# Editing a minibinder against a (2Fe-2S) ferredoxin domain-containing protein

The target is a (2Fe-2S) ferredoxin domain-containing protein from Oscillochloridaceae.

Target sequence: MGKRDRERGPSIEQVARNGQPCIAVCGGKHCLRAGGGMIQQAAEAAVQEAGLTQAVTVVQTRCQDFCDDGPVLTLVPGMYPYLRLCPVSTRQIVLEHVRDGRPVLEKLHRRMRKRLARKLDLD

Starting binder sequence: QAFSAENRKKLEFFIEVFEEMRRASKRKKGGSKAADEALDERIDEMLESPHELFMESIRLRAEEAQQ

The predicted pose of the binder on its target:
Amino acid sequence: MGKRDRERGPSIEQVARNGQPCIAVCGGKHCLRAGGGMIQQAAEAAVQEAGLTQAVTVVQTRCQDFCDDGPVLTLVPGMYPYLRLCPVSTRQIVLEHVRDGRPVLEKLHRRMRKRLARKLDLD
Amino acid sequence: QAFSAENRKKLEFFIEVFEEMRRASKRKKGGSKAADEALDERIDEMLESPHELFMESIRLRAEEAQQ
């Protein structure tokens, strides 16, 4: 069996287990078709804008299994899945959450959004 | 990669909860009320510390980059 039997790119779990802070952009075929390449570009630009190029890495992963809600990125190691992204919301996530520590609830996965909103007493 | 043993246990817990969220999203119909409540409780537990873990990892990475 040759090397071509391996899936391309790391899984989200592999990226998370490295322990390095990453913005993990879903690179599954469905997410890429939904615009994942533009999301990766927007995240990289926002990291530069925030002055974080040495502090956090943007990586592309294999499918993260949220493809009905693509494009997707997940912040690791905290495991924050952000769904239905566009370049504007991606920039918002990098500046508000990654730089400033404020999650962007509107784009967060609904189960996590619901529980986090209750903890922050927001609604 | 230099997480403490305690932080690595937290990380494995976060990964497990993340996987459960993915599975629950796929099977929206047919889920039990008890299973949904158990998942929500684990998400609450997860959310006690992921902000600190994430932000600390960024600070450690920035310190390493200056060396």

All structures and binding effects described here are inferred by computation, and none has been measured.

## Round 1: F54G/A62L

F54G/A62L, in the binder's second helix, is predicted to leave binding about the same, so the starting design remains the parent sequence. Binder F54 lies against target L75, V76, P77, H97 and V98, whereas glycine keeps no lasting contact. Binder L62 only grazes target L120. The contacts do not explain why losing so much nonpolar packing is tolerated.

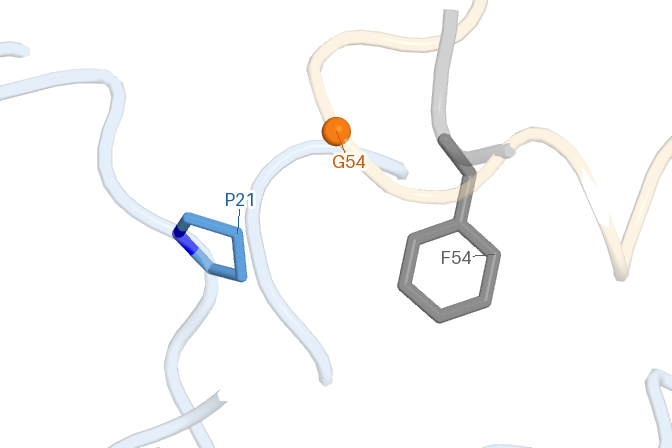
F54G near target P21, with the old binder overlaid on the new pose, the old side chain in gray, the new residue in orange and the target residue in blue. Only one of the repeated predictions is pictured each time, with dashes for its possible hydrogen bonds; the text goes by what most predictions agree on, which may be fewer bonds.

## Round 2: E12Y/A62V

With E12Y/A62V, predicted binding is essentially unchanged, and the parent sequence stays. In the first helix, tyrosine gives up the salt bridge from binder E12 to target R17 but still rests against that arginine, which may compensate. Binder V62, like the alanine, hardly reaches target A55.

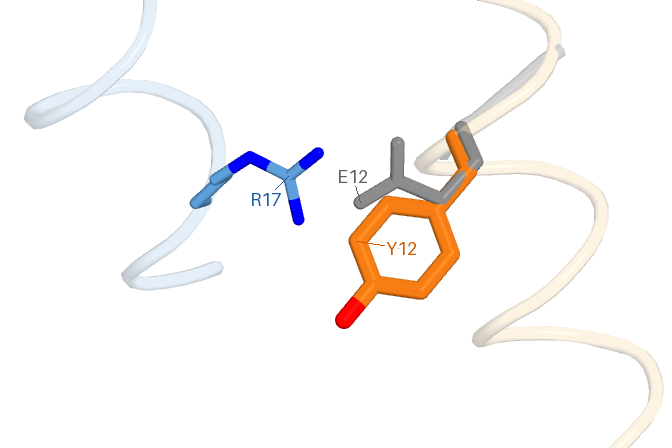
E12Y beside target R17.

## Round 3: L11D/K26R

L11D/K26R is predicted to weaken binding and is dropped. Binder L11, in the first helix, covers target A16 and P77. Aspartate retains only a faint contact with A16, and binder F3 also loses its packing against target G19 and P77. Binder R26 lacks the lysine's salt bridge to target D65. A charge facing a nonpolar patch is a plausible cause, although this round does not separate the edits.

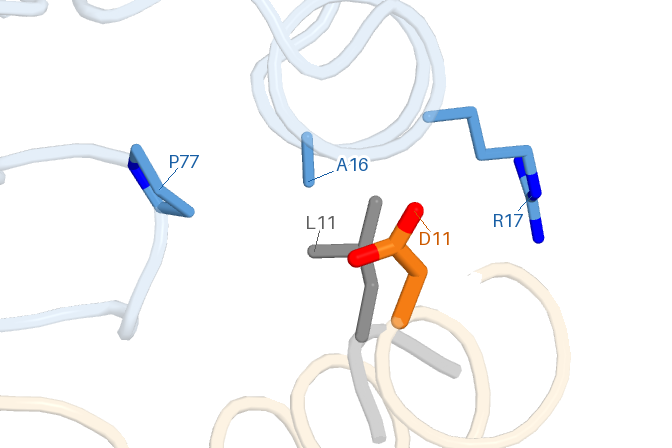
L11D with target A16, R17 and P77.

## Round 4: A24Q/R61A

The pair A24Q/R61A makes little difference to predicted binding and is not kept. Binder Q24 reaches far enough to hydrogen-bond to target R111. In the second helix, binder A61 still meets target P21 and A55, suggesting that the arginine's length and charge are dispensable there.

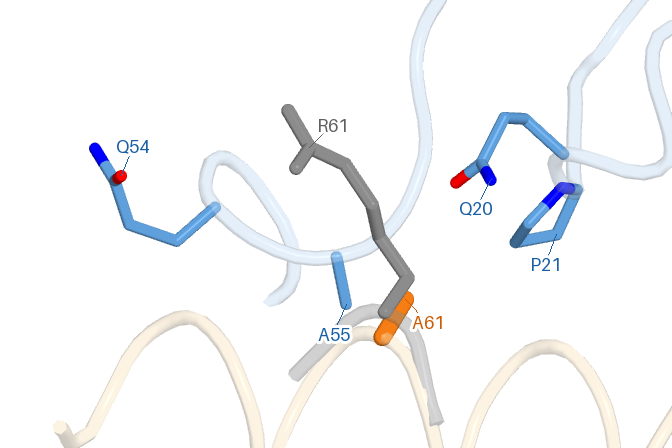
R61A among target Q20, P21, Q54 and A55.

## Round 5: Q1R/A24I/K26M

Together, Q1R/A24I/K26M are predicted to weaken binding, and the parent sequence is retained. Binder M26 still lies against target D65 but cannot form the lysine's salt bridge. Binder positions 1 and 24 only skim the target before and after, while binder I15 loses its packing against target E13. The missing charge pair may contribute, but the loss cannot be assigned to any one edit.

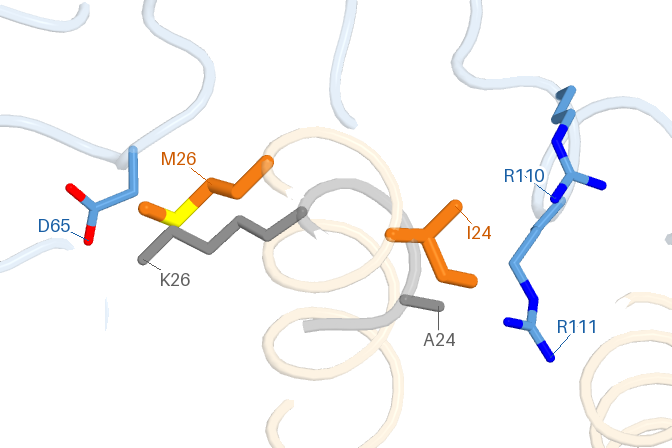
K26M and A24I with target D65, R110 and R111.

## Round 6: I15V/F18M

The first-helix edits I15V/F18M are predicted to weaken binding and are discarded. Binder F18 fills a largely nonpolar site formed by target I12, F66, T74, M79 and P81, and methionine no longer engages T74 or P81. Binder V15 keeps target E13 but gives up A16, R17 and M79. Both side chains are smaller, so poorer filling of this surface is the likely reason.

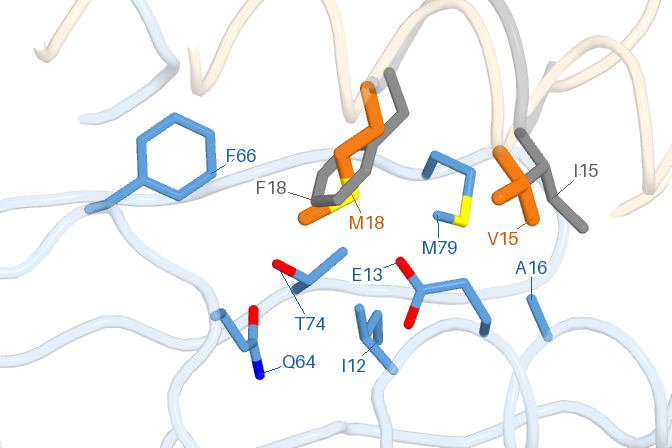
F18M and I15V facing target I12, E13, A16, F66, T74 and M79.

## Round 7: P50N/F54I

The second-helix edits P50N/F54I are predicted to strengthen binding, and this variant becomes the parent sequence. Where binder P50 rests on target G78 and Y80, asparagine hydrogen-bonds to Y80. Binder I54 trades the phenylalanine's broad footprint for contact with target G78, and binder S57 gains a hydrogen bond to the backbone of target G19. Since position 54 tolerates glycine in round 1, N50 is a plausible source of the gain, though it is not tested alone.

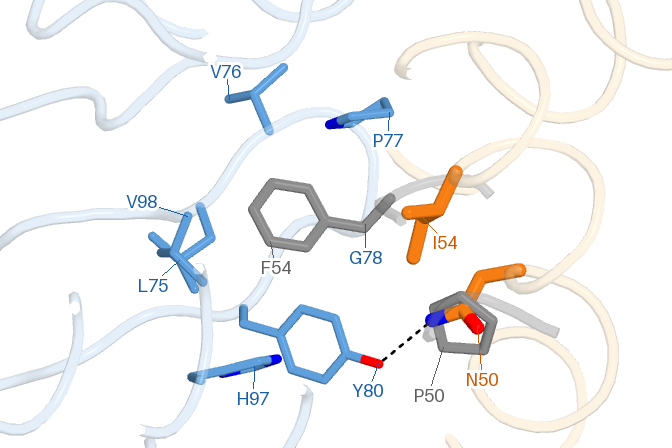
F54I and P50N along target L75 to G78, Y80, H97 and V98.

## Round 8: M21T/L47V

M21T/L47V is predicted to weaken binding sharply and is not carried forward. Binder M21, in the first helix, spans target P81, H109 and M112, and its backbone hydrogen-bonds to H109. Threonine loses that bond and the P81 contact. In the second helix, binder V47 keeps target L116 and K119 but falls short of Y80, M112 and R115. Both replacements are shorter and β-branched, so they may cost helix stability as well as packing.

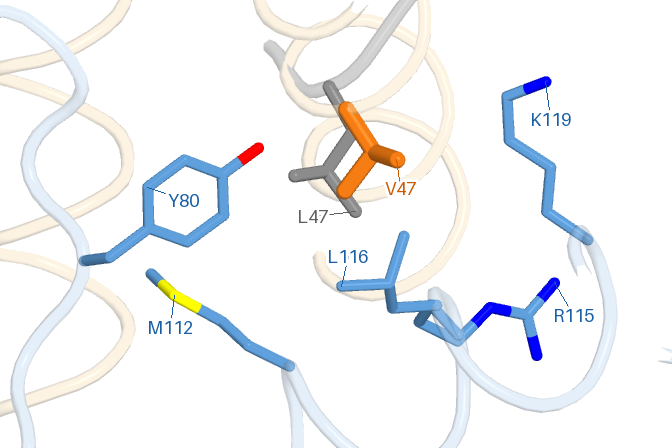
L47V with target Y80, M112, R115, L116 and K119.

## Round 9: L39V/S57V

Introducing L39V/S57V into the second helix is predicted to weaken binding greatly, so the parent sequence stands. Binder L39 lies along target R111, which valine scarcely reaches. Binder S57 fits against target P21 and P77 while hydrogen-bonding to the G19 backbone, but V57 holds no stable contact. Valine may be too short at position 39, too bulky at position 57, or unfavorable to the helix at either.

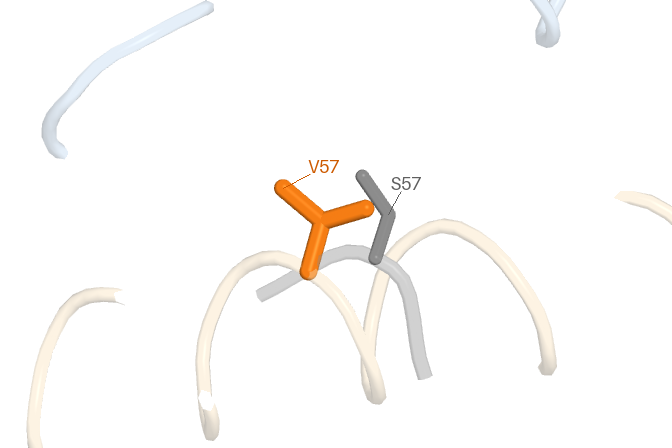
S57V, with the old binder overlaid on the new pose and no target residue near enough to draw.

## Round 10: K26R/A65Y

Predicted binding holds level with K26R/A65Y, and neither edit is adopted. Binder R26 again only brushes target D65, while binder Y65, near the C terminus, settles against target Q54. The tolerance of K26R here points to L11D as the likelier cause of the loss in round 3.

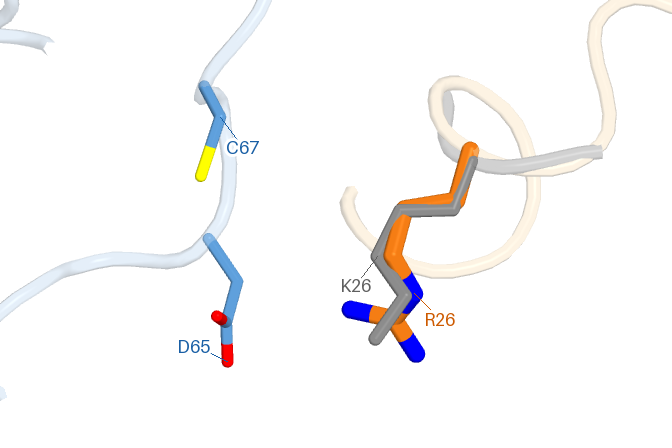
K26R near target D65 and C67.

## Round 11: F18Y/H51Q

F18Y/H51Q is predicted to strengthen binding, and both edits enter the parent sequence. Binder Y18 preserves the phenylalanine's packing and adds hydrogen bonds to target Q64 and T74. Binder H51 has no persistent contact in the preceding parent sequence. Q51 hydrogen-bonds to target Y80 and H97, bonds to Y80 through its backbone as well, and rests against target G101. Either edit could help by pairing with polar groups beside the nonpolar surface.

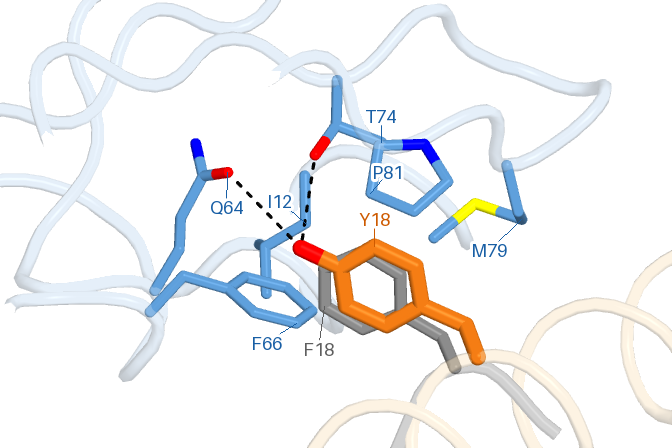
F18Y surrounded by target I12, Q64, F66, T74, M79 and P81.

## Round 12: M55L/A62L

M55L/A62L has no appreciable effect on predicted binding and is set aside. Binder M55 makes only glancing contact with target H97, V98, R99 and G101, so leucine has little to lose. Binder L62 packs against target A55 with no evident benefit, suggesting that both positions are peripheral.

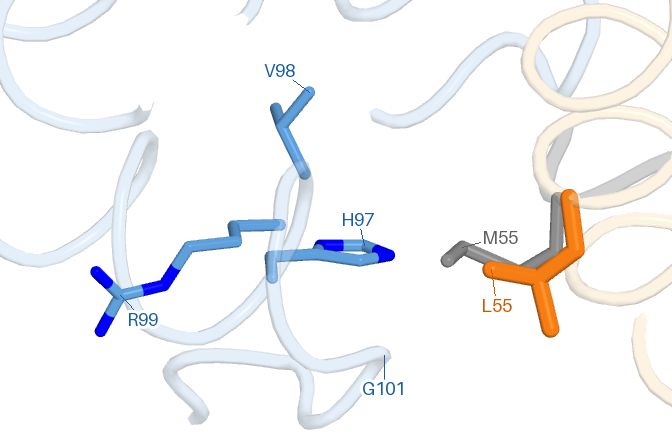
M55L near target H97, V98, R99 and G101.

## Round 13: Y18F/N50Q

The combination Y18F/N50Q is predicted to weaken binding substantially, and the parent sequence is unchanged. Binder F18 keeps the ring contacts but loses the hydrogen bonds to target Q64 and T74. Binder Q50 still bonds to target Y80 and the G78 backbone, yet no longer packs against G78, and neighboring binder Q51 loses its backbone bond to Y80. The missing hydroxyl, the longer amide or both could be responsible.

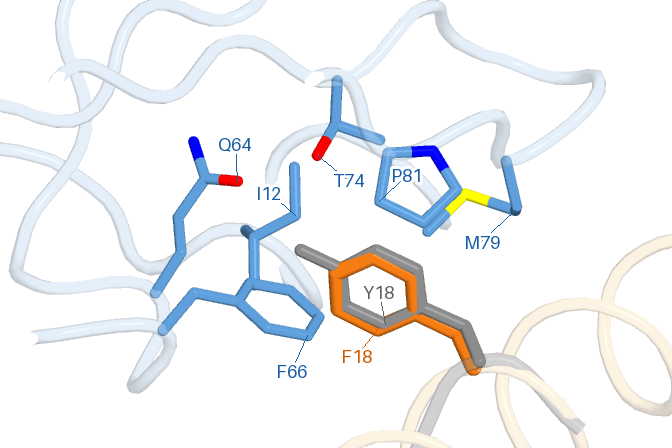
Y18F with target I12, Q64, F66, T74, M79 and P81.

## Round 14: K26L/L47V

With K26L/L47V, binding is predicted to stay much the same, and the edits are not retained. Binder L26 contacts target D65 as the lysine does. Binder V47 keeps target L116 but loses M112 and R115. Its tolerance here suggests that the large loss in round 8 owes more to M21T, or to shortening both residues together, although the parent sequence differs.

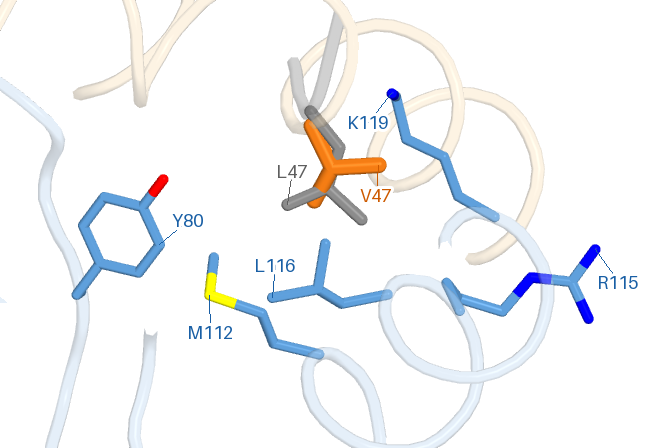
L47V opposite target Y80, M112, R115, L116 and K119.

## Round 15: R22Y/A62F

R22Y/A62F is predicted to be roughly neutral for binding, leaving the parent sequence in place. Binder Y22 maintains packing against target D65 and F66 but forfeits the arginine's salt bridge to E13 and hydrogen bond to the Q64 backbone. Binder F62 extends over target L52 and A55. These changes may offset each other, or both may matter little.

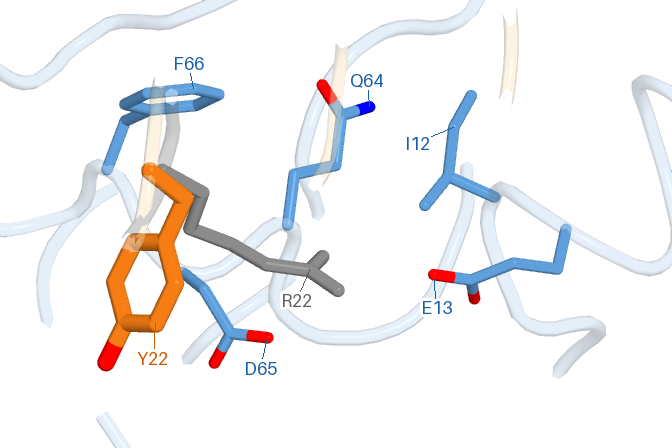
R22Y with target I12, E13, Q64, D65 and F66.

## Round 16: Y18F/S57A

Y18F/S57A leaves predicted binding near that of the parent sequence, which is kept. Binder F18 again lacks the bonds to target Q64 and T74, while binder A57 fits against target P21 and P77 as serine does. The tyrosine hydroxyl thus appears dispensable, which indirectly implicates N50Q in the loss of round 13 and H51Q in the gain of round 11.

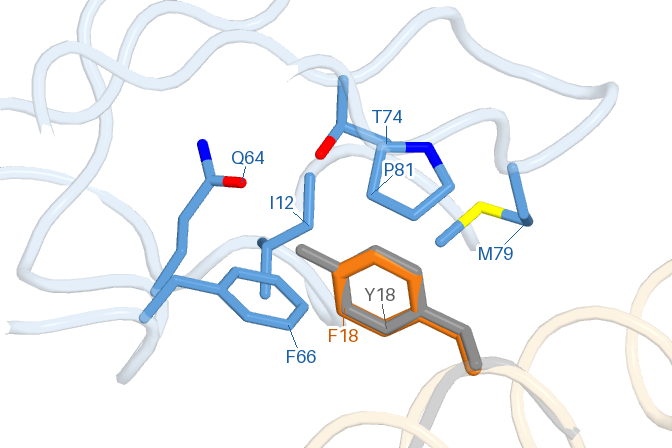
Y18F facing target I12, Q64, F66, T74, M79 and P81.

## Round 17: A2G/A5P/G31L

Together, A2G/A5P/G31L are predicted to strengthen binding, and all join the parent sequence. Binder positions 2 and 5 have no sustained target contact before or after, and L31, in the loop between the helices, just brushes target R111. Elsewhere, binder D40 gains a salt bridge to target R115 and binder I54 reaches target L75 and V76, while some other packing is lost. The edited residues' own contacts do not explain the gain, which may reflect a change in binder conformation.

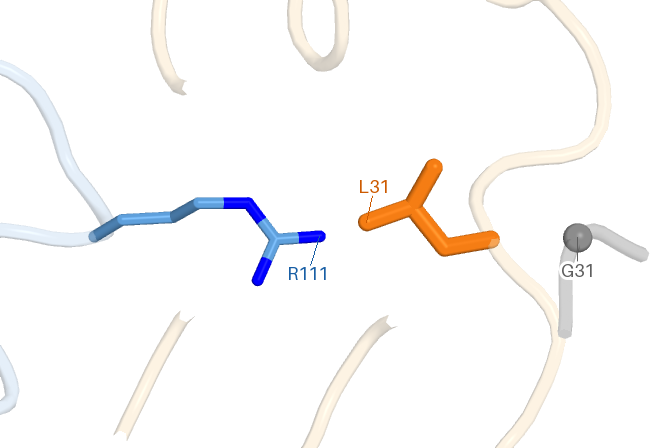
G31L near target R111.

## Round 18: Y18F/D36E/Q51N

Little change in binding is predicted for Y18F/D36E/Q51N, so the parent sequence stays. Binder E36 preserves the salt bridge to target R111, although binder D40 loses its own to that residue. Binder N51 keeps its backbone bond to target Y80 and the bonds to H97 and the G101 backbone, which may explain why the shorter amide suffices. Binder F18 retains the ring packing without the hydroxyl's bonds.

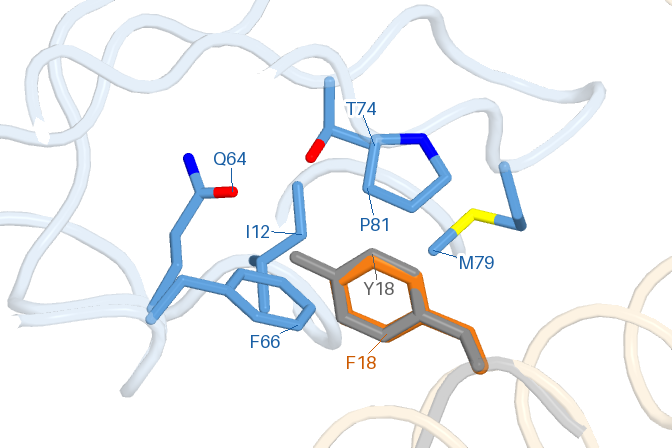
Y18F among target I12, Q64, F66, T74, M79 and P81.

## Combined edits: A2G/A5P/F18Y/G31L/P50N/H51Q/F54I

The best design is the one from round 17, which also carries the edits of rounds 7 and 11. It is predicted to bind far better than the starting design, and its interface is modelled with confidence.

Final binder sequence: QGFSPENRKKLEFFIEVYEEMRRASKRKKGLSKAADEALDERIDEMLESNQELIMESIRLRAEEAQQ

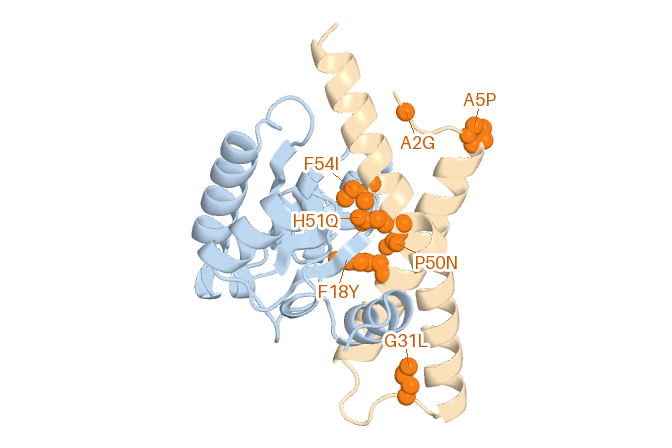
The whole final complex, with the target in pale blue, the binder in pale orange and side chains that differ from the start as orange spheres.

## What the target wants from a binder

Because every round combines edits, preferences at single positions are inferences. On the binder's first helix, the predictions favor a well-filled nonpolar face: L11 against target A16 and P77, I15 against target A16, R17 and M79, and M21 against target P81, H109 and M112. Binder position 18 suits an aromatic ring, either phenylalanine or tyrosine, in the site around target F66 and M79.

On the second helix, they favor asparagine at binder position 50 and an amide at 51, hydrogen-bonding to target G78, Y80 and H97. A small residue, serine or alanine, suits binder position 57 beside target P21 and P77. The best design also keeps binder L39 and I43 against target R111, with acidic binder residues 36, 40 and 44 pairing with target R111 and R115, although no round removes those charges. Binder positions 54, 61 and 62 appear permissive.

The predictions argue against aspartate at binder position 11, glutamine at 50, and the paired replacements I15V/F18M, M21T/L47V and L39V/S57V. Q1R/A24I/K26M is also disfavored, for reasons that remain unclear, since position 26 tolerates uncharged leucine. Extra bulk at binder positions 62 and 65 can add contacts but brings no evident gain in predicted binding.